The binder covers a patch of an Escherichia coli 3'-5' exonuclease made of an exposed strand edge, the helix beside it and a neighbouring loop and strand. It is a 64-residue minibinder with four strands and a helix.

Target sequence: MIDIETLDNKPTAAIVSIAAAFFDPRTGEIGSTDYILVDFADAQGEGATIGADTIKWWMKQNSCARHEIISAIGLPLAASLDRLNDFCNFCDDPEDLKIWARGTDFDLTVIYHSMRLTRISPVWNFWNVRDVRTVAEIALTICGHSSMRTVLEHPHHAMTDVINQIARLSDDIKNISAVHADKVNHDSPEK

Starting binder: MYRRYTYRLPPGVSRVFFVVYGDAAIVVVRFEDGVLVIVEVPTPGKSDEEIVREAERRARELLQ

Predicted starting complex, target first:
Amino acid sequence: MIDIETLDNKPTAAIVSIAAAFFDPRTGEIGSTDYILVDFADAQGEGATIGADTIKWWMKQNSCARHEIISAIGLPLAASLDRLNDFCNFCDDPEDLKIWARGTDFDLTVIYHSMRLTRISPVWNFWNVRDVRTVAEIALTICGHSSMRTVLEHPHHAMTDVINQIARLSDDIKNISAVHADKVNHDSPEK
Amino acid sequence: MYRRYTYRLPPGVSRVFFVVYGDAAIVVVRFEDGVLVIVEVPTPGKSDEEIVREAERRARELLQ
Repeated sequence: MIDIETLDNKPTAAIVSIAAAFFDPRTGEIGSTDYILVDFADAQGEGATIGADTIKWWMKQNSCARHEIISAIGLPLAASLDRLNDFCNFCDDPEDLKIWARGTDFDLTVIYHSMRLTRISPVWNFWNVRDVRTVAEIALTICGHSSMRTVLEHPHHAMTDVINQIARLSDDIKNISAVHADKVNHDSPEK
Repeated sequence: MYRRYTYRLPPGVSRVFFVVYGDAAIVVVRFEDGVLVIVEVPTPGKSDEEIVREAERRARELLQ
């Protein structure tokens, strides 16, 4: 699971932070985690964009959220992306590596743009990208399961968002699996 | 570091787990009614039980 925070709402956005976690989609158990702060001034120098509306939005956040982006000296963009790749490079066969995100059309597009700026290739195959939203749609429309209600103390922290997305995804998968198991085992044992 | 807390769950709580990173834990508190609250608790000088009790207190405040 990957989530990012950014300083723009465009595919060219400068990344502020990257959170990543290995997890079991069926149980929601979390393995290794990494939280990478990015030097967004370096990212801008590489060609990433910073949007005025997004800056204004960050200025309106609480002191904890502002402190995250102000106080930390992040890694240069290239080093941040190399660290993400090193974290993700767990599988001997890249085909076994699955990448999850919520709204992959933004998060992964931004990551890929930053990787192009720095001439870094992702260690995962693009066809192994999965969107949490697709599973939630299937759970709702096919299985009648609404996504788990979650309340976040820090809704704009990438690691908190990763953990939330894992919890919601694994709950949706468990409900889909329970519907399948009930259908397969539906022989009316109470008869 | 991921940890599932299974010992003496607070009343009305069905599951607790947390991920430790740096000097903080991101704590997931699942209540028996199905709502899930995610909070951040400082870890220095705290046992796992103290982390869970602080997380529960913060979670209940957020639900008010």

The binder's fourth strand pairs with the target's backbone from Arg149 to Glu153. Its middle strands face the target helix around Ile163, and its first strand lies near the target's Glu29 and Ile30. Every structure and outcome here comes from prediction, and none is a laboratory measurement. Each round mutates the best binder so far, called the template.

## Round 1: positions 38, 58 and 62

The mutations are Ile38→Glu/Arg58→Glu/Leu62→Ile. Ile38 makes backbone hydrogen bonds to the target's Val151 and Glu153 and packs against Leu152, Thr160, Ile163 and Asn164. Arg58 forms a salt bridge with Glu153, which Leu62 also touches.

The variant comes out far behind in the prediction, with no reliable placement on the target. Glu38 would bury a charge in a largely nonpolar pocket, and Glu58 would face another acid; either could be responsible.

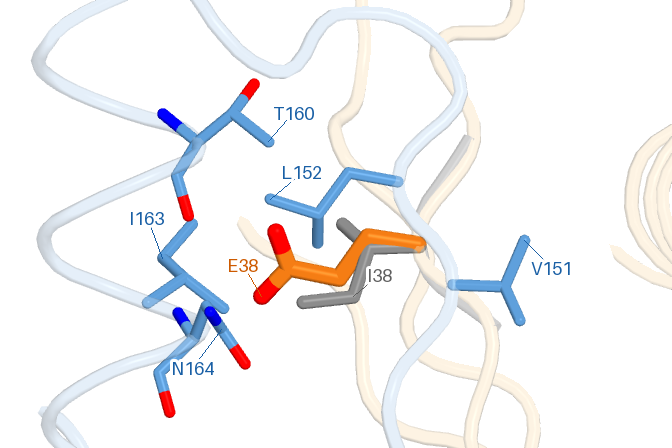
Ile38→Glu, overlaid on the template's pose near Leu152, Thr160, Ile163 and Asn164, with the old side chain gray, the new one orange and target residues blue. Throughout, dashed lines are the polar contacts of just the one model drawn; the text follows the consensus of the predictions, so the two can differ.

## Round 2: positions 19, 36 and 39

In Val19→Phe/Leu36→Phe/Val39→Ile, every side chain grows. Val19 rests on the target's Thr33 and Ile163, and Val39 on Glu153. Leu36 touches Met148 and Thr150 while pairing with the backbone of Arg149 and Val151.

This is a much poorer predicted binder, and its position is uncertain. The rings may be too bulky to let the strands meet.

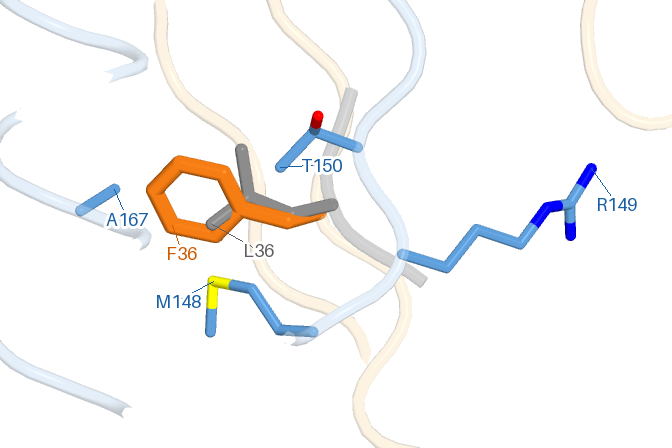
Leu36→Phe beside the target's Met148, Arg149, Thr150 and Ala167.

## Round 3: positions 21, 40 and 58

Next comes Tyr21→Gln/Glu40→Tyr/Arg58→Lys. Tyr21 packs on the target's Tyr35 and His157 and hydrogen-bonds to the latter. Glu40 touches His154 and makes a backbone hydrogen bond to Glu153, the salt-bridge partner of Arg58.

The set is expected to help and becomes the template. Tyr40 keeps the old contacts, packs on Thr160 and hydrogen-bonds to His157 and Thr160. Gln21 lies against Tyr35 and Met159, and Lys58 preserves the salt bridge. Tyrosine's reach and hydroxyl plausibly suit this polar corner, though no mutation is tested alone.

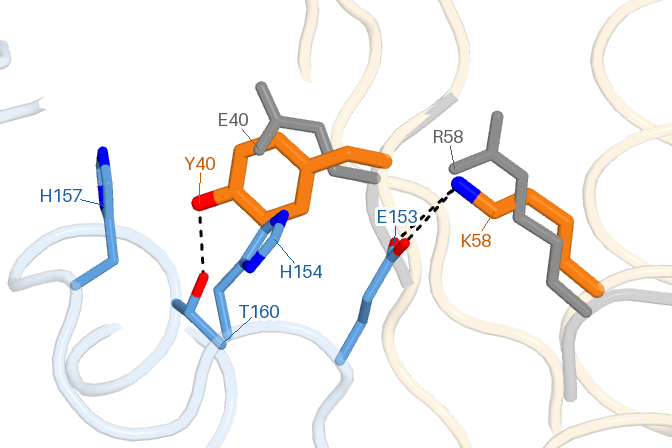
Glu40→Tyr and Arg58→Lys with the target's Glu153, His154, His157 and Thr160.

## Round 4: positions 15, 38 and 62

Arg15→Met/Ile38→Arg/Leu62→Phe alters an arginine near the target's like-charged Lys174, the isoleucine in the pocket by Leu152 and Ile163, and the leucine on Glu153.

The combination is expected to hurt badly, and no dependable complex emerges. Like glutamate, arginine at 38 would put a charge where a compact hydrocarbon fits, making it the likeliest cause.

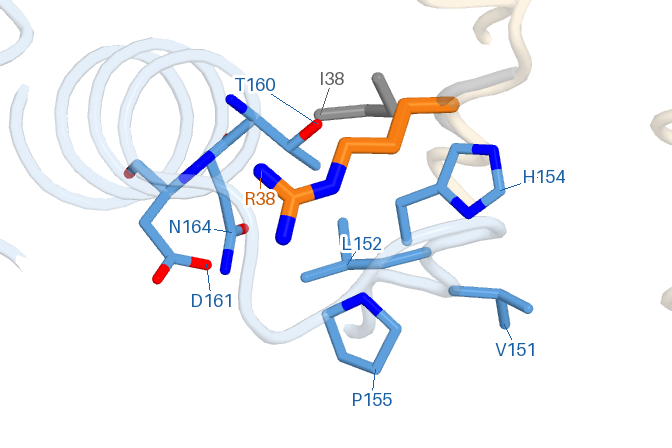
Ile38→Arg, superimposed on the template's pose near the target's Leu152, His154, Thr160 and Asn164.

## Round 5: positions 17 and 21

Here the pair is Phe17→Gln/Gln21→Tyr. Phe17 packs on the target's Ile163, and Gln21 on Tyr35 and Met159.

The prediction puts the variant behind. Gln17 only grazes Gly28 and Glu29, and the binder's Val19 also loses Ile163. Tyr21 touches Tyr35 without regaining its bond to His157, perhaps because Tyr40 now occupies that corner. Thinner packing on the target helix may account for the decline.

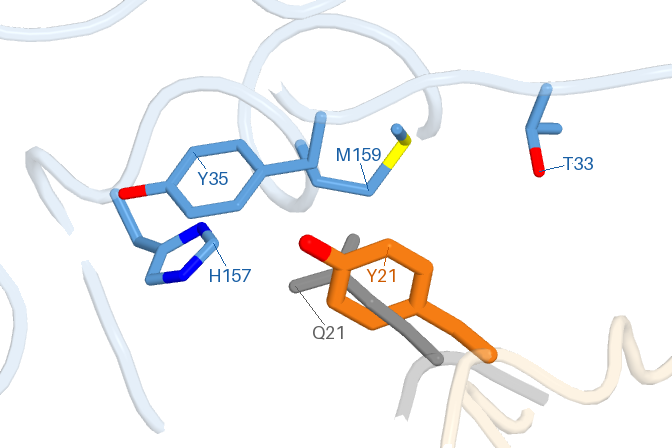
Gln21→Tyr among the target's Thr33, Tyr35, His157 and Met159.

## Round 6: positions 2 and 51

Tyr2→Leu/Ile51→Phe changes a residue resting on the target's Ile30 and a helix residue with no lasting target contact.

The result is a poorer predicted binder. Leu2 still touches Ile30, and Phe51 stays clear of the target. Elsewhere the binder's Arg15 gains a salt bridge to Glu29, while its Leu63 leaves Val151. These contacts offer no clear explanation.

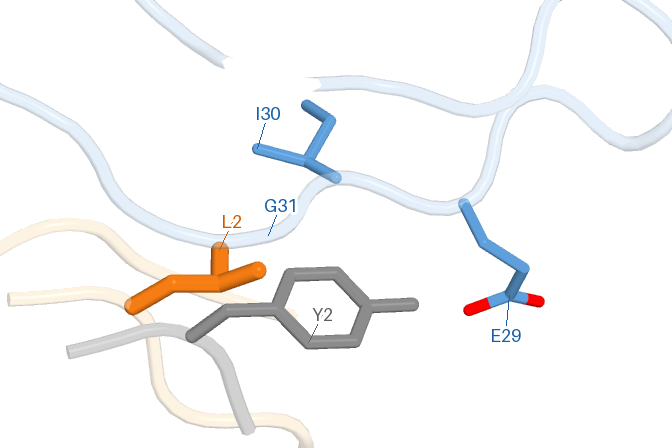
Tyr2→Leu next to the target's Glu29, Ile30 and Gly31.

## Round 7: positions 15, 38 and 39

The mutations are Arg15→Asp/Ile38→Thr/Val39→Asn. Arg15 is near the target's Lys174, Ile38 fills its pocket, and Val39 now just brushes Glu153.

This design falls far behind in the prediction. Thr38 retains the strand pairing, touches Thr160 and hydrogen-bonds to Asn164, but loses Leu152 and Ile163. Asp15 finds no steady partner, and Asn39 hardly reaches Glu153. A hydrogen bond seems a poor exchange for nonpolar packing in this pocket.

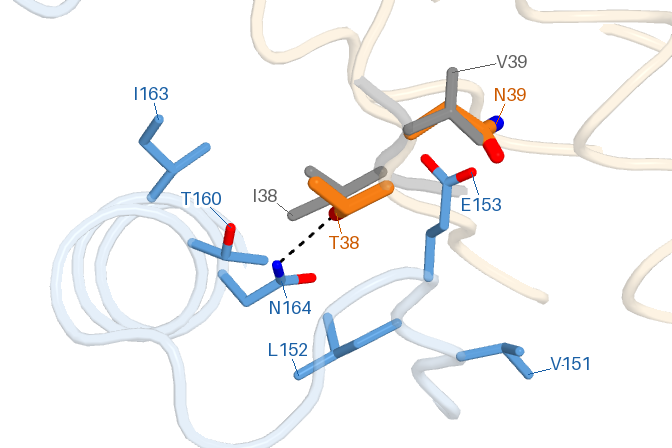
Ile38→Thr and Val39→Asn near the target's Leu152, Glu153, Thr160, Ile163 and Asn164.

## Round 8: positions 2, 30 and 62

Consider Tyr2→Trp/Arg30→Met/Leu62→His. Tyr2 lies on the target's Ile30, Arg30 forms a salt bridge with Asp171, and Leu62 touches Glu153.

Together they are expected to hurt severely, and the binder cannot be placed with confidence. Tryptophan may crowd the target loop, but without reliable contacts the cause stays open.

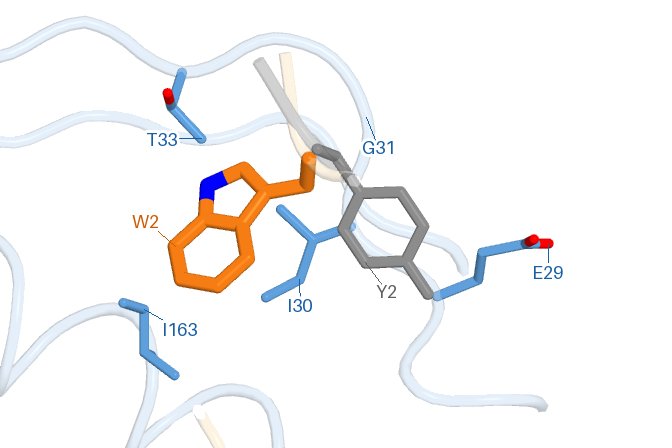
Tyr2→Trp with the target's Glu29, Ile30, Gly31, Thr33 and Ile163.

## Round 9: positions 17 and 36

In Phe17→Gln/Leu36→Ala, Phe17 starts out against the target's Ile163. Leu36 packs on Met148 and Thr150 and pairs with Arg149 and Val151.

The variant comes out ahead in the prediction and is the new template. Gln17 hydrogen-bonds to the target backbone at Gly28 and Ile30 and packs on Ile30. Ala36 keeps the pairing and Met148. The same glutamine scarcely reaches this loop in round 5, so its value appears to depend on context; a smaller residue at 36 may let the binder settle closer.

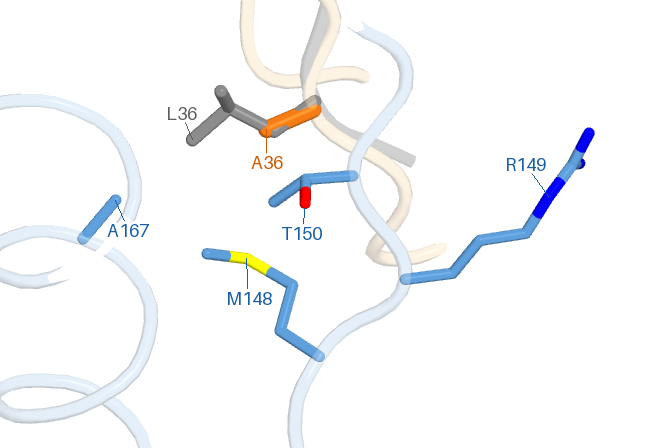
Leu36→Ala beside the target's Met148, Arg149, Thr150 and Ala167.

## Round 10: positions 26 and 30

With Ile26→Gln/Arg30→Met, attention moves to the third strand. Ile26 packs on the target's Met159 and Ile163. Arg30 touches Met148, bridges to Asp171 and sits near Lys174.

The pair is expected to hurt. Gln26 keeps Ile163 and packs and hydrogen-bonds with Thr160, but gives up Met159. Met30 only skims Met148. A polar amide probably suits the greasy helix face less well, and position 30 gains nothing to replace its lost contacts.

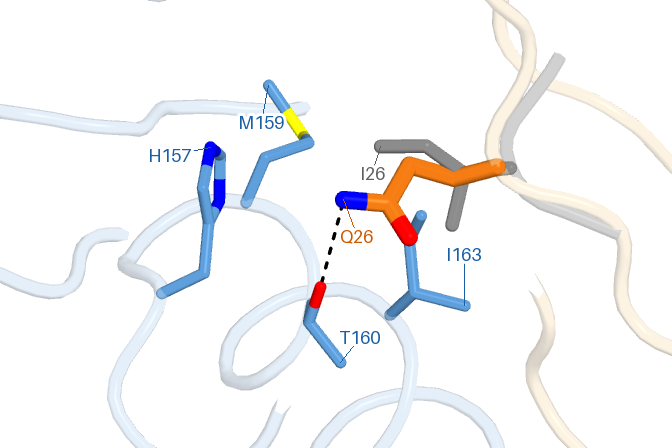
Ile26→Gln near the target's His157, Met159, Thr160 and Ile163.

## Round 11: positions 2, 15 and 62

This round tests Tyr2→Trp/Arg15→Leu/Leu62→Asp. Tyr2 covers the target's Ile30 and Gly31, Arg15 now hydrogen-bonds to the backbone of Thr27, and Leu62 meets Glu153.

It gives a far poorer predicted binder with no trustworthy pose. Leucine's side chain cannot donate that hydrogen bond, aspartate could repel Glu153, and tryptophan may again be too large.

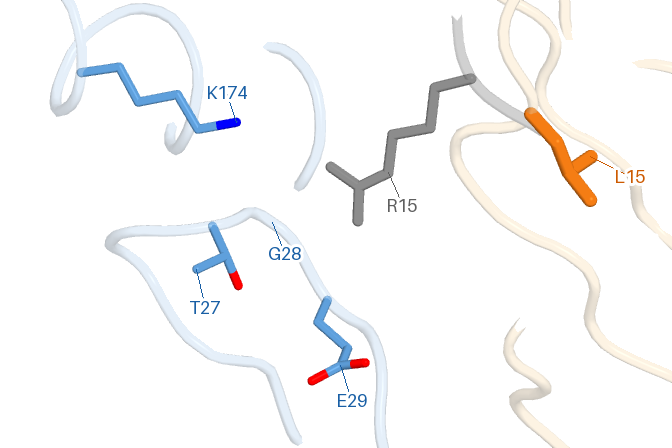
Arg15→Leu, overlaid on the template's pose by the target's Thr27, Gly28, Glu29 and Lys174.

## Round 12: positions 15, 30 and 37

The set is Arg15→Lys/Arg30→Ile/Val37→Trp. Arg15 bonds to the target's Thr27, Arg30 contacts Met148 and Asp171, and Val37 packs on Val151.

In the prediction, it comes out behind. Lys15 and Trp37 keep their predecessors' partners, while the binder's Ile30 retains Met148 without the salt bridge. The binder's Val28 and Lys58 add packing on Ile163 and Glu153, respectively. Losing Asp171 with no new partner at position 30 may matter, but the contacts are inconclusive.

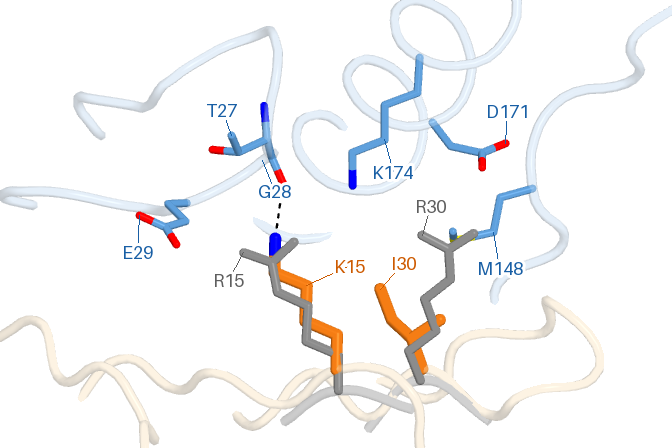
Arg15→Lys and Arg30→Ile with the target's Thr27, Met148, Asp171 and Lys174.

## Round 13: positions 2, 30 and 62

Now take Tyr2→Ser/Arg30→Tyr/Leu62→Ile. Tyr2 packs on the target's Ile30 and Gly31, and Leu62 on Glu153. Arg30 touches Met148 and lies between the opposite charges of Asp171 and Lys174.

This better predicted binder takes over as template. Ser2 still touches Ile30 and hydrogen-bonds to the backbone of Ile30 and Gly31. Tyr30 spans Met148 and Ala167, and Ile62 reaches both Val151 and Glu153. The Asp171 salt bridge is thus dispensable here, perhaps because the ring adds packing and removes a charge near Lys174. Any of these mutations could contribute.

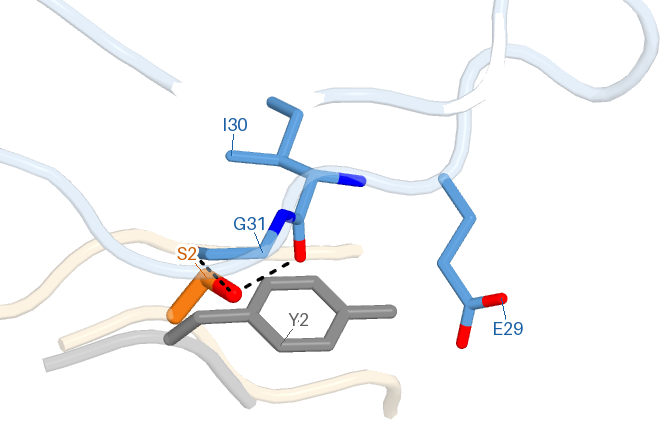
Tyr2→Ser against the target's Glu29, Ile30 and Gly31.

## Round 14: positions 4, 35 and 36

The mutations are Arg4→Asn/Val35→Thr/Ala36→Leu. Arg4 forms a salt bridge with the target's Glu29, Val35 packs on Arg149, and Ala36 now contributes only backbone pairing.

They are expected to hurt. Asn4 and Thr35 hardly touch the old partners. Leu36 regains Met148 and Thr150, yet Ser2 loses its bond to Gly31 and Ile62 leaves Val151. This fits the idea that bulk at 36 holds the binder away, although the missing salt bridge could matter as much.

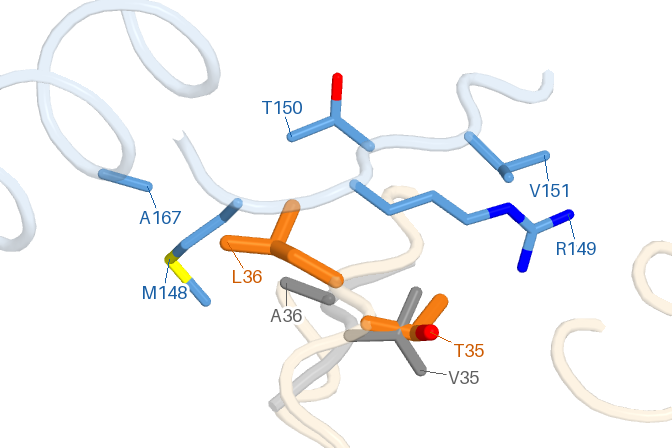
Ala36→Leu and Val35→Thr along the target's Met148, Arg149, Thr150 and Val151.

## Round 15: positions 4, 30 and 38

Arg4→Lys/Tyr30→Thr/Ile38→Pro replaces the partner of the target's Glu29, the ring on Met148 and Ala167, and the pocket residue paired with Val151 and Glu153.

The variant lands far behind in the prediction, and the binder shifts. Lys4 keeps the salt bridge, but Thr30 has no stable contact. Pro38 touches Leu152, Ile163 and Ala167 and loses the pairing. Ser2 leaves Ile30, while Arg15, Val19 and Ile26 pick up other packing. Proline lacks a backbone NH, so it probably disrupts the shared sheet.

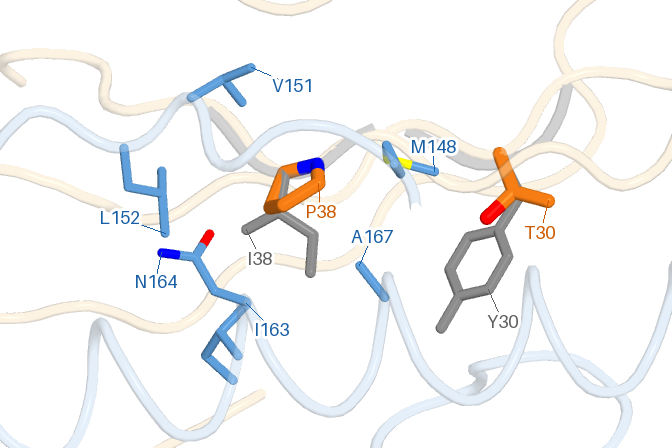
Ile38→Pro and Tyr30→Thr, with the old binder laid onto the new pose, near the target's Met148, Leu152, Ile163 and Ala167.

## Round 16: positions 4, 15 and 35

In Arg4→Trp/Arg15→Phe/Val35→Ala, the original residues bridge to the target's Glu29, hydrogen-bond to Thr27 and pack on Arg149, respectively.

The outcome is a poorer predicted binder. Both rings merely brush Glu29, Ala35 makes little contact with Arg149, and the binder's Gln21 loses Met159. Aromatic groups seem unable to replace the arginines' polar interactions with this loop.

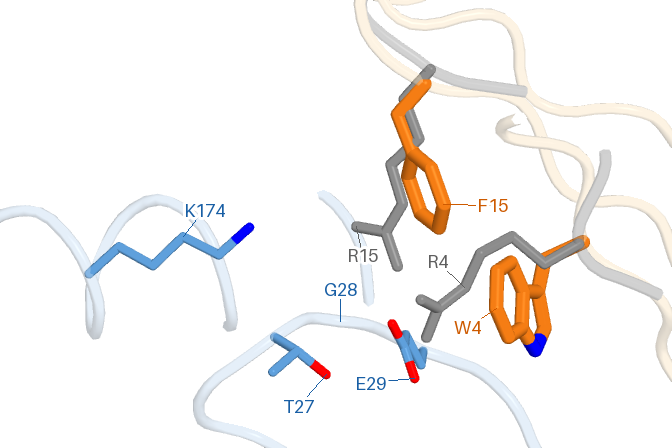
Arg15→Phe and Arg4→Trp by the target's Thr27, Gly28, Glu29 and Lys174.

## The resulting design

The best design is the round 13 template, which also carries the mutations of rounds 3 and 9. It comes out far ahead of the start in the prediction, with a confidently modelled interface.

Final binder: MSRRYTYRLPPGVSRVQFVVQGDAAIVVVYFEDGVAVIVYVPTPGKSDEEIVREAERKAREILQ

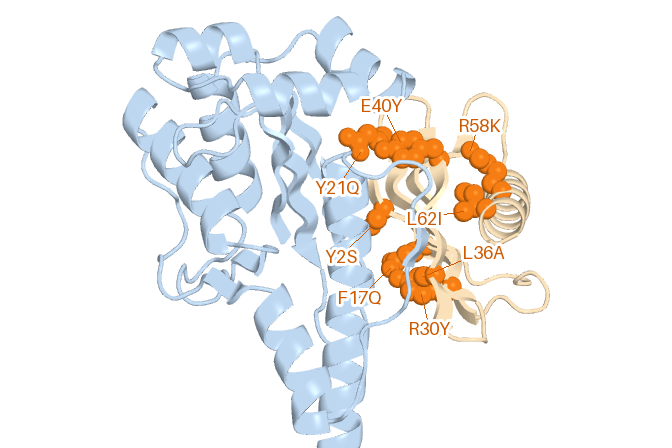
The final complex, with the target pale blue, the binder pale orange and side chains that differ from the start as orange spheres.

The predictions favor an unbroken binder strand paired with the target's Arg149, Val151 and Glu153, with a small residue at 36 and isoleucine at 38. Every variant with a charge, threonine or proline at 38 falls far behind, though always alongside other mutations. Nonpolar Val19 and Ile26 cover the target's Ile163, with Gln21 on Tyr35 and Met159. Tyrosines suit the flanks, Tyr30 on Met148 and Ala167, and Tyr40 by His157 and Thr160.

Toward the target's Thr27 to Gly31 stretch, the predictions favor hydrogen-bond donors at binder positions 2, 15 and 17, and a positive charge at 4 facing Glu29. On the binder's helix, they favor a positive residue at 58 and an aliphatic one at 62. They disfavor combinations that place acids opposite the target's Glu153, tryptophan at 2 or added bulk at 19 and 36.